Editing a minibinder against a bacterial metallopeptidase

The target, a metallopeptidase family protein from a Christensenellaceae bacterium: MNIDCFVSTVENLCQKLPDKIFEGLNLGIGISEEIKLHPKTKKHKAPLYIFGEYRYGIHTGCGILLYYGSFINAYPGISEELLKKKIEETLKHELMHHLETQAGERKLAIADAMRLKGYCDT

The starting binder, 70 residues long: MVEREEGGGVVFEFENPEEAEAFAKLARRVYAFMRDVSDDPEYVRRLVQRYLAREARRSGSRVLRLELEQ

Co-folded model of the target and the binder:
């Protein structure tokens, strides 16, 4: 998959969502050609790729960055169909952080939701 | 009219059924896309509803109150 196909895949995924979900994501969704590795890579002996990140700052705002180089290097020989699924999974995880940040959800709120889930399920 | 409830729930009040249905359709669409992001689909559903209720309030919709679980 070349970078133009990667960009189109991300754009198509975003078109499936109402514009209101991107409210507050003023820096948008960027795509980097960089291969991004986790600082602990040598500790695990295999590369720990970073595929995306959610960034926020008081002065810079909120944005999502996807690392095209990481996807291409982490999944050699993967079908285009399966690679698109990996892109979708990464984008959803970063969007989840955006929703949590905008709604005021935090780690403790997640822990409380898990306790409440146990209560509601029964 | 939307009935109000006490007891830690999230309450949305809309002037008419068309507004309530539009909110529900939007929430279902977002949830359908996001539901597999977590192994807790009810958390995802509540998060989507809370996010959209906050956005509706910012746009001037009548959201009577939003209670967040602590």
């Amino acid at each position: 998959m070349n970078i133009d196909c990667f960009v189109s895949t991300v754009e198509n995924l975003c078109q499936k969502l109402p514009d209101k979900i991107f409210e507050g994501l003023n820096l948008g969704i960027g795509i980097s050609e960089e291969i991004k590795l986790h600082p602990k890579t040598k500790k695990h002996k295999a590369p720990l790729y970073i595929f995306g990140e959610y960034r926020y700052g008081i002065h810079t705002g909120c944005g999502i960055l996807l690392y095209y180089g990481s996807f291409i290097n982490a999944y050699p020989g993967i079908s285009e169909e399966l690679l698109k699924k990996k892109i979708e999974e990464t984008l959803k995880h970063e969007l989840m952080h955006h929703l949590e940040t905008q709604a005021g959800e935090r780690k403790l709120a997640i822990a409380d939701a898990m306790r409440l889930k146990g209560y509601c399920d029964t | 009219m939307v009935e109000r409830e006490e007891g830690g729930g999230v309450v949305f009040e809309f002037e008419n059924p068309e507004e309530a249905e539009a909110f529900a359709k939007l929430a279902r669409r977002v949830y359908a896309f996001m539901r597999d992001v977590s192994d807790d689909p009810e958390y995802v559903r509540r998060l989507v509803q809370r996010y959209l209720a906050r956005e509706a309030r910012r746009s001037g919709s009548r959201v009577l109150r939003l209670e967040l679980e602590q």

The site spans target residues K16 to E23 and the helical stretch from K92 to A103, with E105 just beyond. It mixes hydrophobic side chains (L17, P18, I21, L95, M96, L99) with charged ones (K20, E23, K92, E100, E105). The binder meets it with two helices, the first contributing residues from L26 to V37 and the second from Y43 to E55. All structures and outcomes here are computed, with each effect judged by comparing predicted interfaces, and nothing is measured.

1. Problem: What does L47S do in the binder's second helix? Solution: The modelled interface deteriorates. L47 rests against target M96, L99, E100 and E105, whereas the serine variant finds no reliable placement. A small polar side chain probably leaves that surface uncovered.

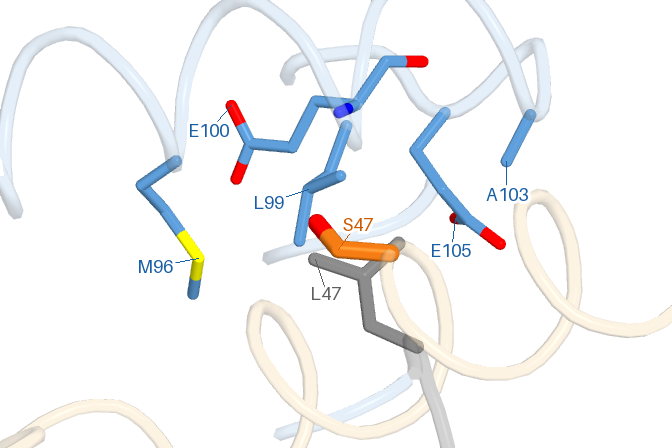
L47S near target M96, L99 and E100, with the old side chain gray, the new one orange and target residues blue. Only one of the repeated predictions is pictured each time, with dashes for its possible hydrogen bonds; some don't hold up in repeat predictions, and the text doesn't count them.

2. Problem: How does L47M fare? Solution: It comes out behind in the prediction, with an uncertain binding pose. Methionine is hydrophobic too, but flexible and unbranched, so leucine's shape may matter against target M96 and L99.

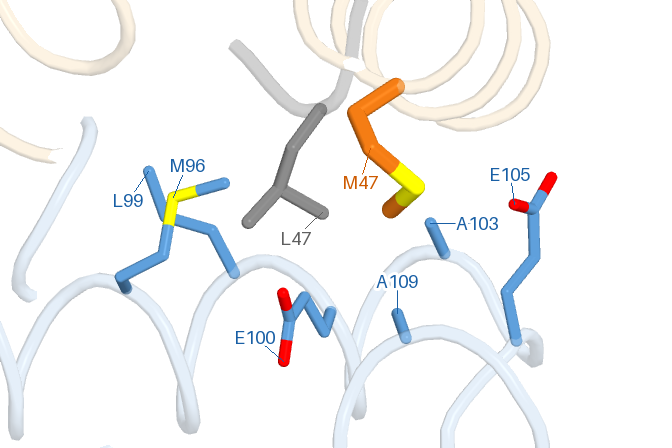
L47M beside target M96, L99, E100 and E105.

3. Problem: What about L47Y together with M34V in the first helix? Solution: The pair falls behind the starting design. Binder M34 lies against target K92, L95 and M96, next to the patch L47 covers, and the variant cannot be placed with confidence. Valine may be too short or tyrosine too bulky, but their effects cannot be separated.

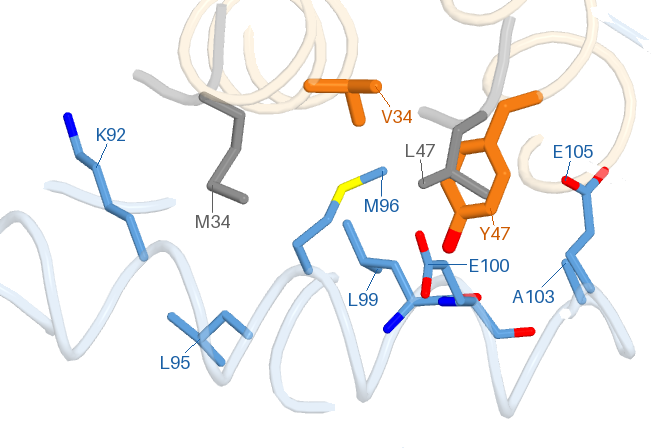
L47Y and M34V among target K92, L95, M96 and L99.

4. Problem: What happens with Y51W and E55L in the second helix? Solution: The modelled interface improves, and both edits carry forward. Binder Y51 hydrogen-bonds to the backbone of target K20, I21 and E23. Tryptophan gives up those bonds but keeps the packing on I21, L99 and Q102 and adds K20. Binder E55 sits close to the like-charged target E23, which leucine only grazes. A broader ring and relief from repulsion could each help, apparently outweighing lost contacts such as binder Y43 with target M96.

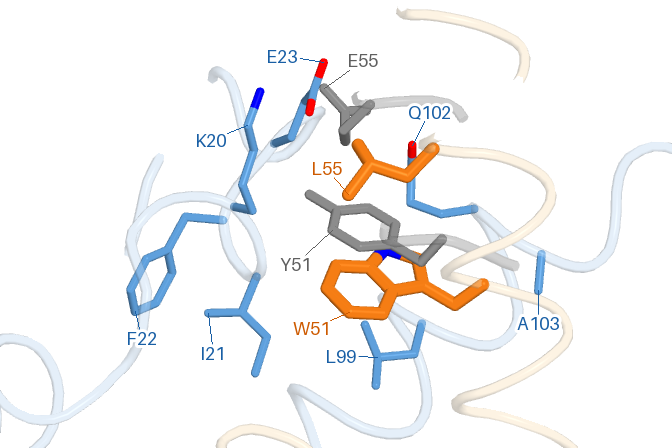
Y51W and E55L near target K20, I21, E23, L99 and Q102.

5. Problem: How does L47Q compare with the best design so far? Solution: The modelled interface deteriorates sharply. Leucine's packing on target M96, L99 and E100 gives way to an unreliable pose. Glutamine has similar bulk but a polar tip. Taken with serine and methionine, it suggests this spot needs both hydrophobicity and the right shape.

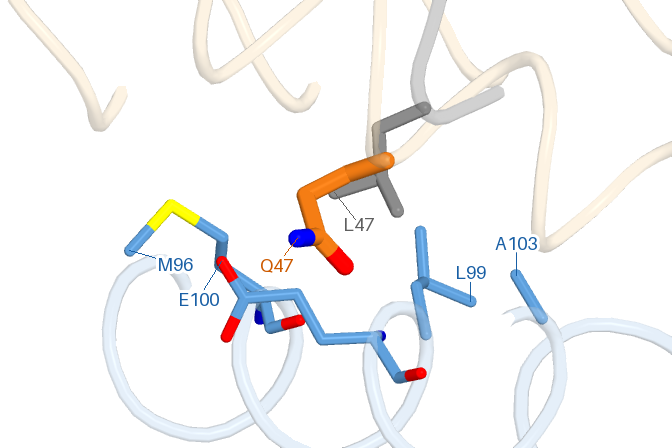
L47Q facing target M96, L99, E100 and A103.

6. Problem: What is the effect of F33L in the first helix? Solution: The prediction is about level, and F33 stays. Leucine keeps the contact with target L17 and the backbone hydrogen bond to K92, while trading packing on K92 for P18. Binder V30 loses target P18 and I21, and binder D36 loses its salt bridge to K92. An aromatic ring seems optional here.

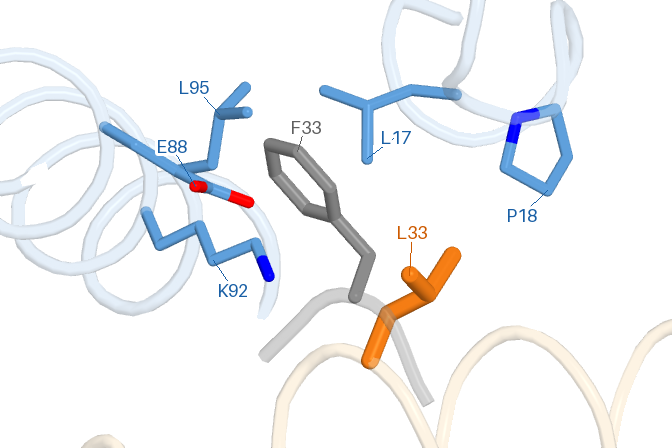
F33L beside target L17, P18, K92 and L95.

7. Problem: How do V37W and R50W, one in each helix, perform together? Solution: They come out far behind in the prediction. Binder V37 nestles against target K92, H93 and M96, while binder R50 only brushes A103 at this stage. No dependable pose emerges with the tryptophans. Crowding at 37 is plausible, though R50W may contribute.

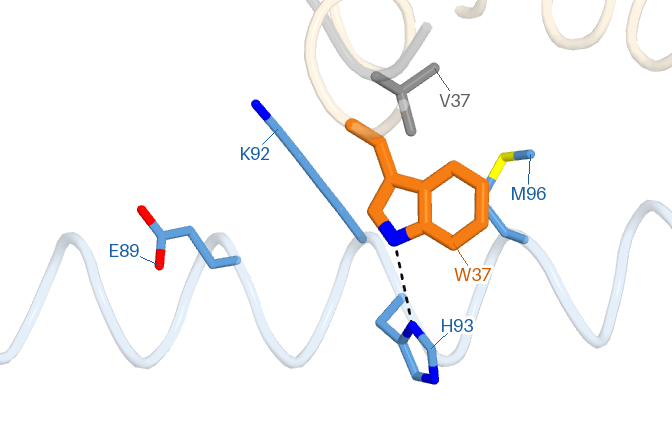
V37W near target E89, K92, H93 and M96.

8. Problem: What does V30F do in the first helix? Solution: The modelled interface deteriorates heavily. Valine sits against target P18 and I21, and with phenylalanine the binder has no trustworthy placement. Both are hydrophobic, so the likely trouble is a ring too large for the space.

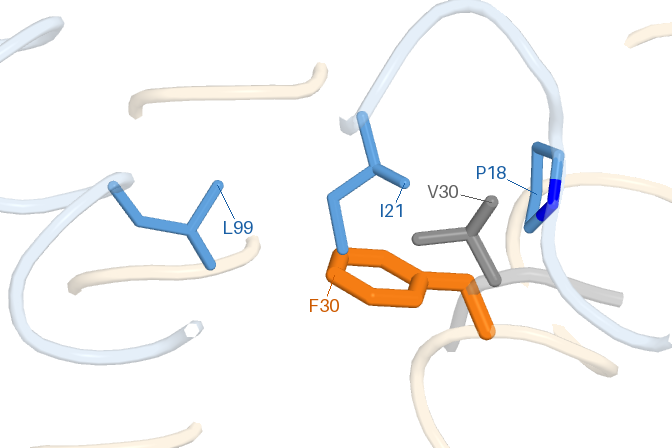
V30F near target P18, I21 and L99.

9. Problem: And R29Q with V37Y, both in the first helix? Solution: This variant trails the best design so far. Binder R29 hydrogen-bonds to the backbone of target K16 and leans on P18, but the edited binder's pose is too uncertain to read. A second aromatic at 37 again suggests limited room by target K92, H93 and M96, although neither is tested alone.

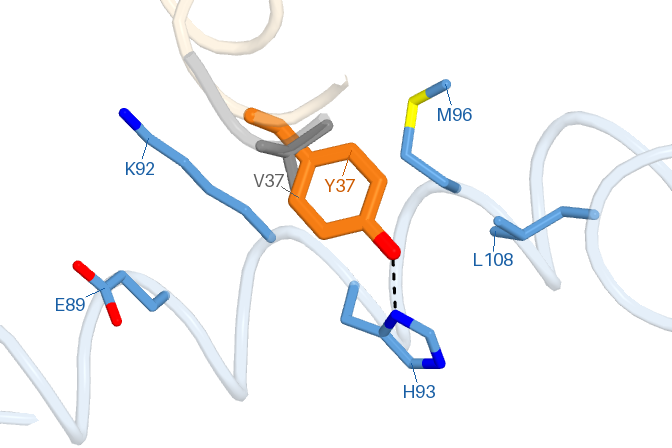
V37Y near target K92, H93, M96 and L108.

10. Problem: What follows from E3V in the first strand and R54V in the second helix? Solution: The modelled interface deteriorates. Position 3 has no consistent target contact, and either residue at 54 merely skims target Q102 and A103. Elsewhere, binder F33 gains target L95 but loses its backbone bond to K92, and binder V37 swaps H93 for L108. These mixed shifts do not explain the decline.

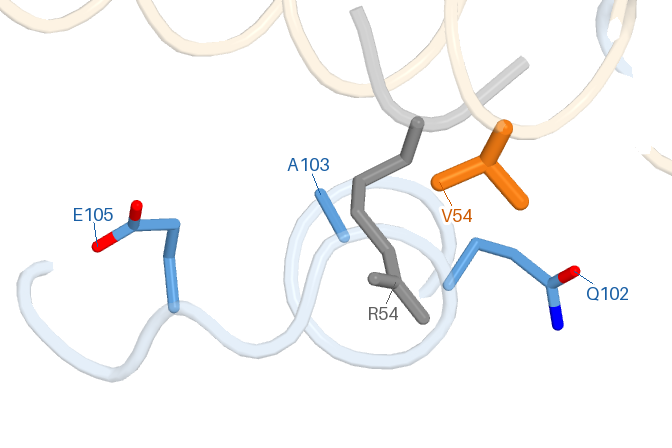
R54V beside target Q102, A103 and E105.

11. Problem: How does R29E fare? Solution: It comes out ahead in the prediction and is kept. Glutamate still rests on target P18 but gives up the hydrogen bond to the K16 backbone. The binder repositions, bringing its F33 onto target L95 and letting its R54 bond to the A103 backbone. Negative charge may suit the neighbourhood of target K16 and K20, though no new salt bridge appears.

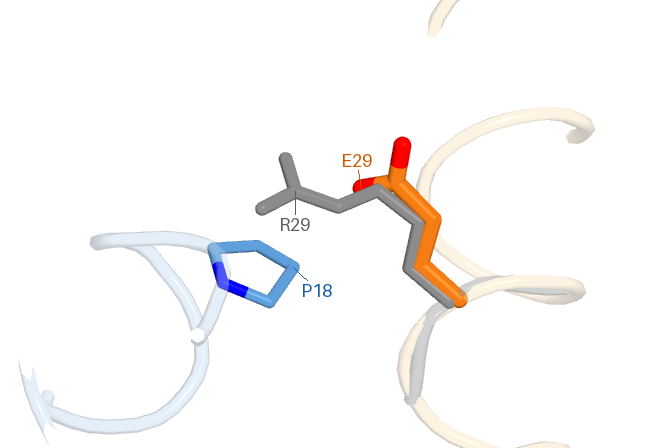
R29E next to target P18.

12. Problem: What about R54V paired with V2N in the first strand? Solution: The prediction hardly moves, and neither edit is kept. Binder R54 now hydrogen-bonds to the backbone of target A103 and E105 and packs against A103 and I110. Valine only skims Q102 and A103, and position 2 makes no regular contact before or after.

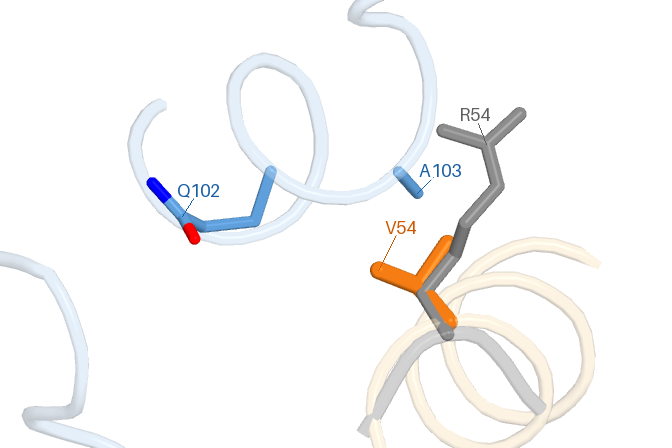
R54V near target Q102 and A103.

13. Problem: What does R54V do alone? Solution: The modelled interface holds about even, so the best design so far stands. The same arginine contacts disappear and the pose shifts. They seem to add little overall, perhaps because pinning down a long, flexible side chain has its own cost.

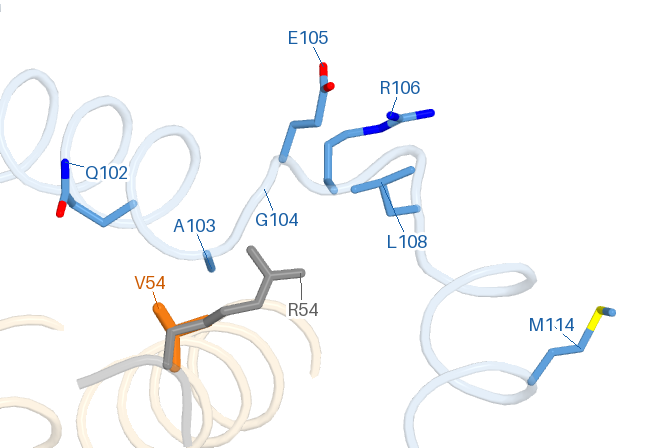
R54V alongside target Q102, A103, E105 and L108.

14. Problem: What if R54V comes with S38N, in the loop between the helices? Solution: The modelled interface improves, and both edits stay. Serine has no steady partner, while asparagine just reaches target M96. V54 again skims Q102 and A103, the pose shifts, and binder M34 loses target L95. Since R54V alone is neutral, the gain probably comes from S38N or the pairing, though so light a contact hardly explains it.

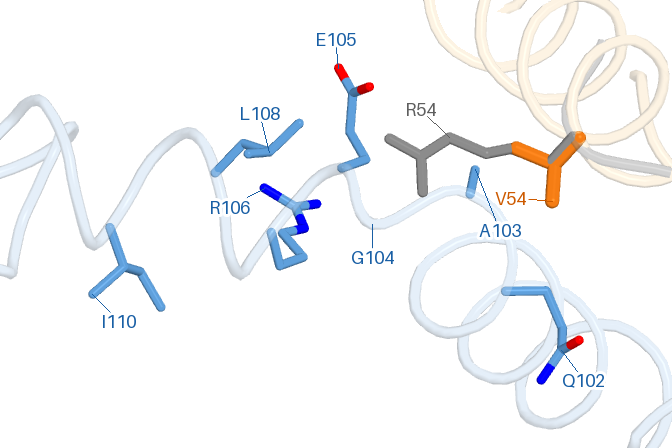
R54V near target Q102, A103, E105 and I110.

15. Problem: How do E5L in a loop and D36S in the first helix fare? Solution: The pair comes out ahead in the prediction and is carried forward. Position 5 has no steady target contact. Serine at 36 gives up the salt bridge to target K92, and binder F33 and M34 also lose links to that lysine. However, binder F33 gains target I21 and L99, and binder L47 regains M96. Better hydrophobic packing may outweigh the losses, but neither edit is isolated.

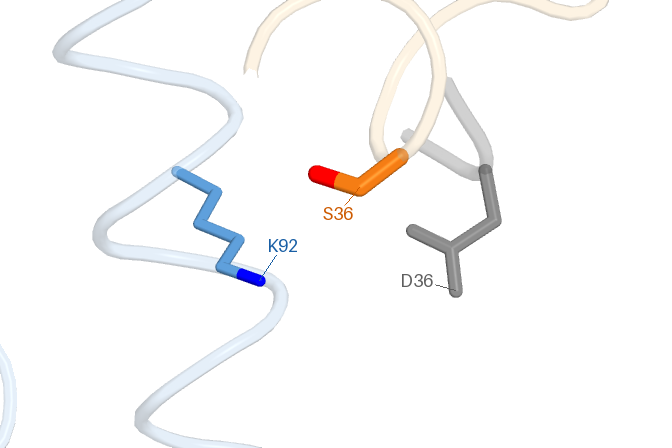
D36S beside target K92.

16. Problem: What happens with G7V in a loop and S59A in the second helix? Solution: The variant lands far behind in the prediction. Neither position consistently touches the target, yet binder R50 loses its salt bridge to target E105 and binder R58 its hydrogen bond to Q102. The effect looks indirect, perhaps because valine cannot make a turn that glycine allows, although S59A could also matter.

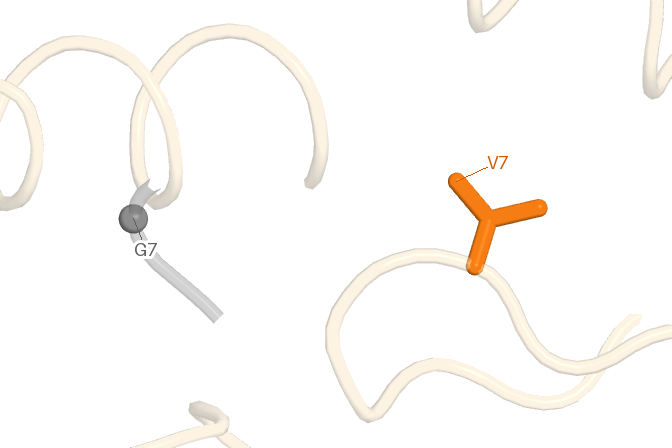
G7V, with no target residue close enough to be drawn.

The best design overall is variant 15, carrying E5L, R29E, D36S, S38N, Y51W, R54V and E55L. It comes out far ahead of the start, with a confidently predicted interface.

Its sequence: MVERLEGGGVVFEFENPEEAEAFAKLAREVYAFMRSVNDDPEYVRRLVQRWLAVLARRSGSRVLRLELEQ

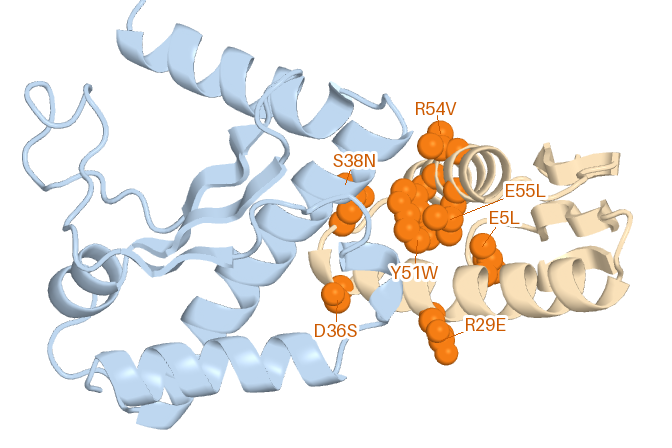
The final complex, with the target pale blue, the binder pale orange and side chains that differ from the start as orange spheres.

For this target, the predictions favor a closely fitted hydrophobic core. Binder F33 spreads across target L17, I21, K92, L95 and L99, although leucine does about as well in an earlier design. Binder M34 covers target M96 and L99, and W51, introduced with L55, lies on target K20 and L99. Position 47 prefers leucine against target M96 and E100. Compact valines suit position 30, against target P18 and I21, and probably 37, against K92 and M96.

At the rim, the predictions favor glutamate over arginine at 29, and the final design has binder Y43, R50 and R58 making polar links to target E100, E105 and Q102 respectively. The bonds from binder R54 and the D36 salt bridge appear dispensable. The predictions argue against polar or unbranched replacements at 47, a large ring at 30 and, less certainly, aromatics at 37 or a negative charge facing target E23. Even edits away from the interface can carry a large predicted cost, as G7V with S59A shows.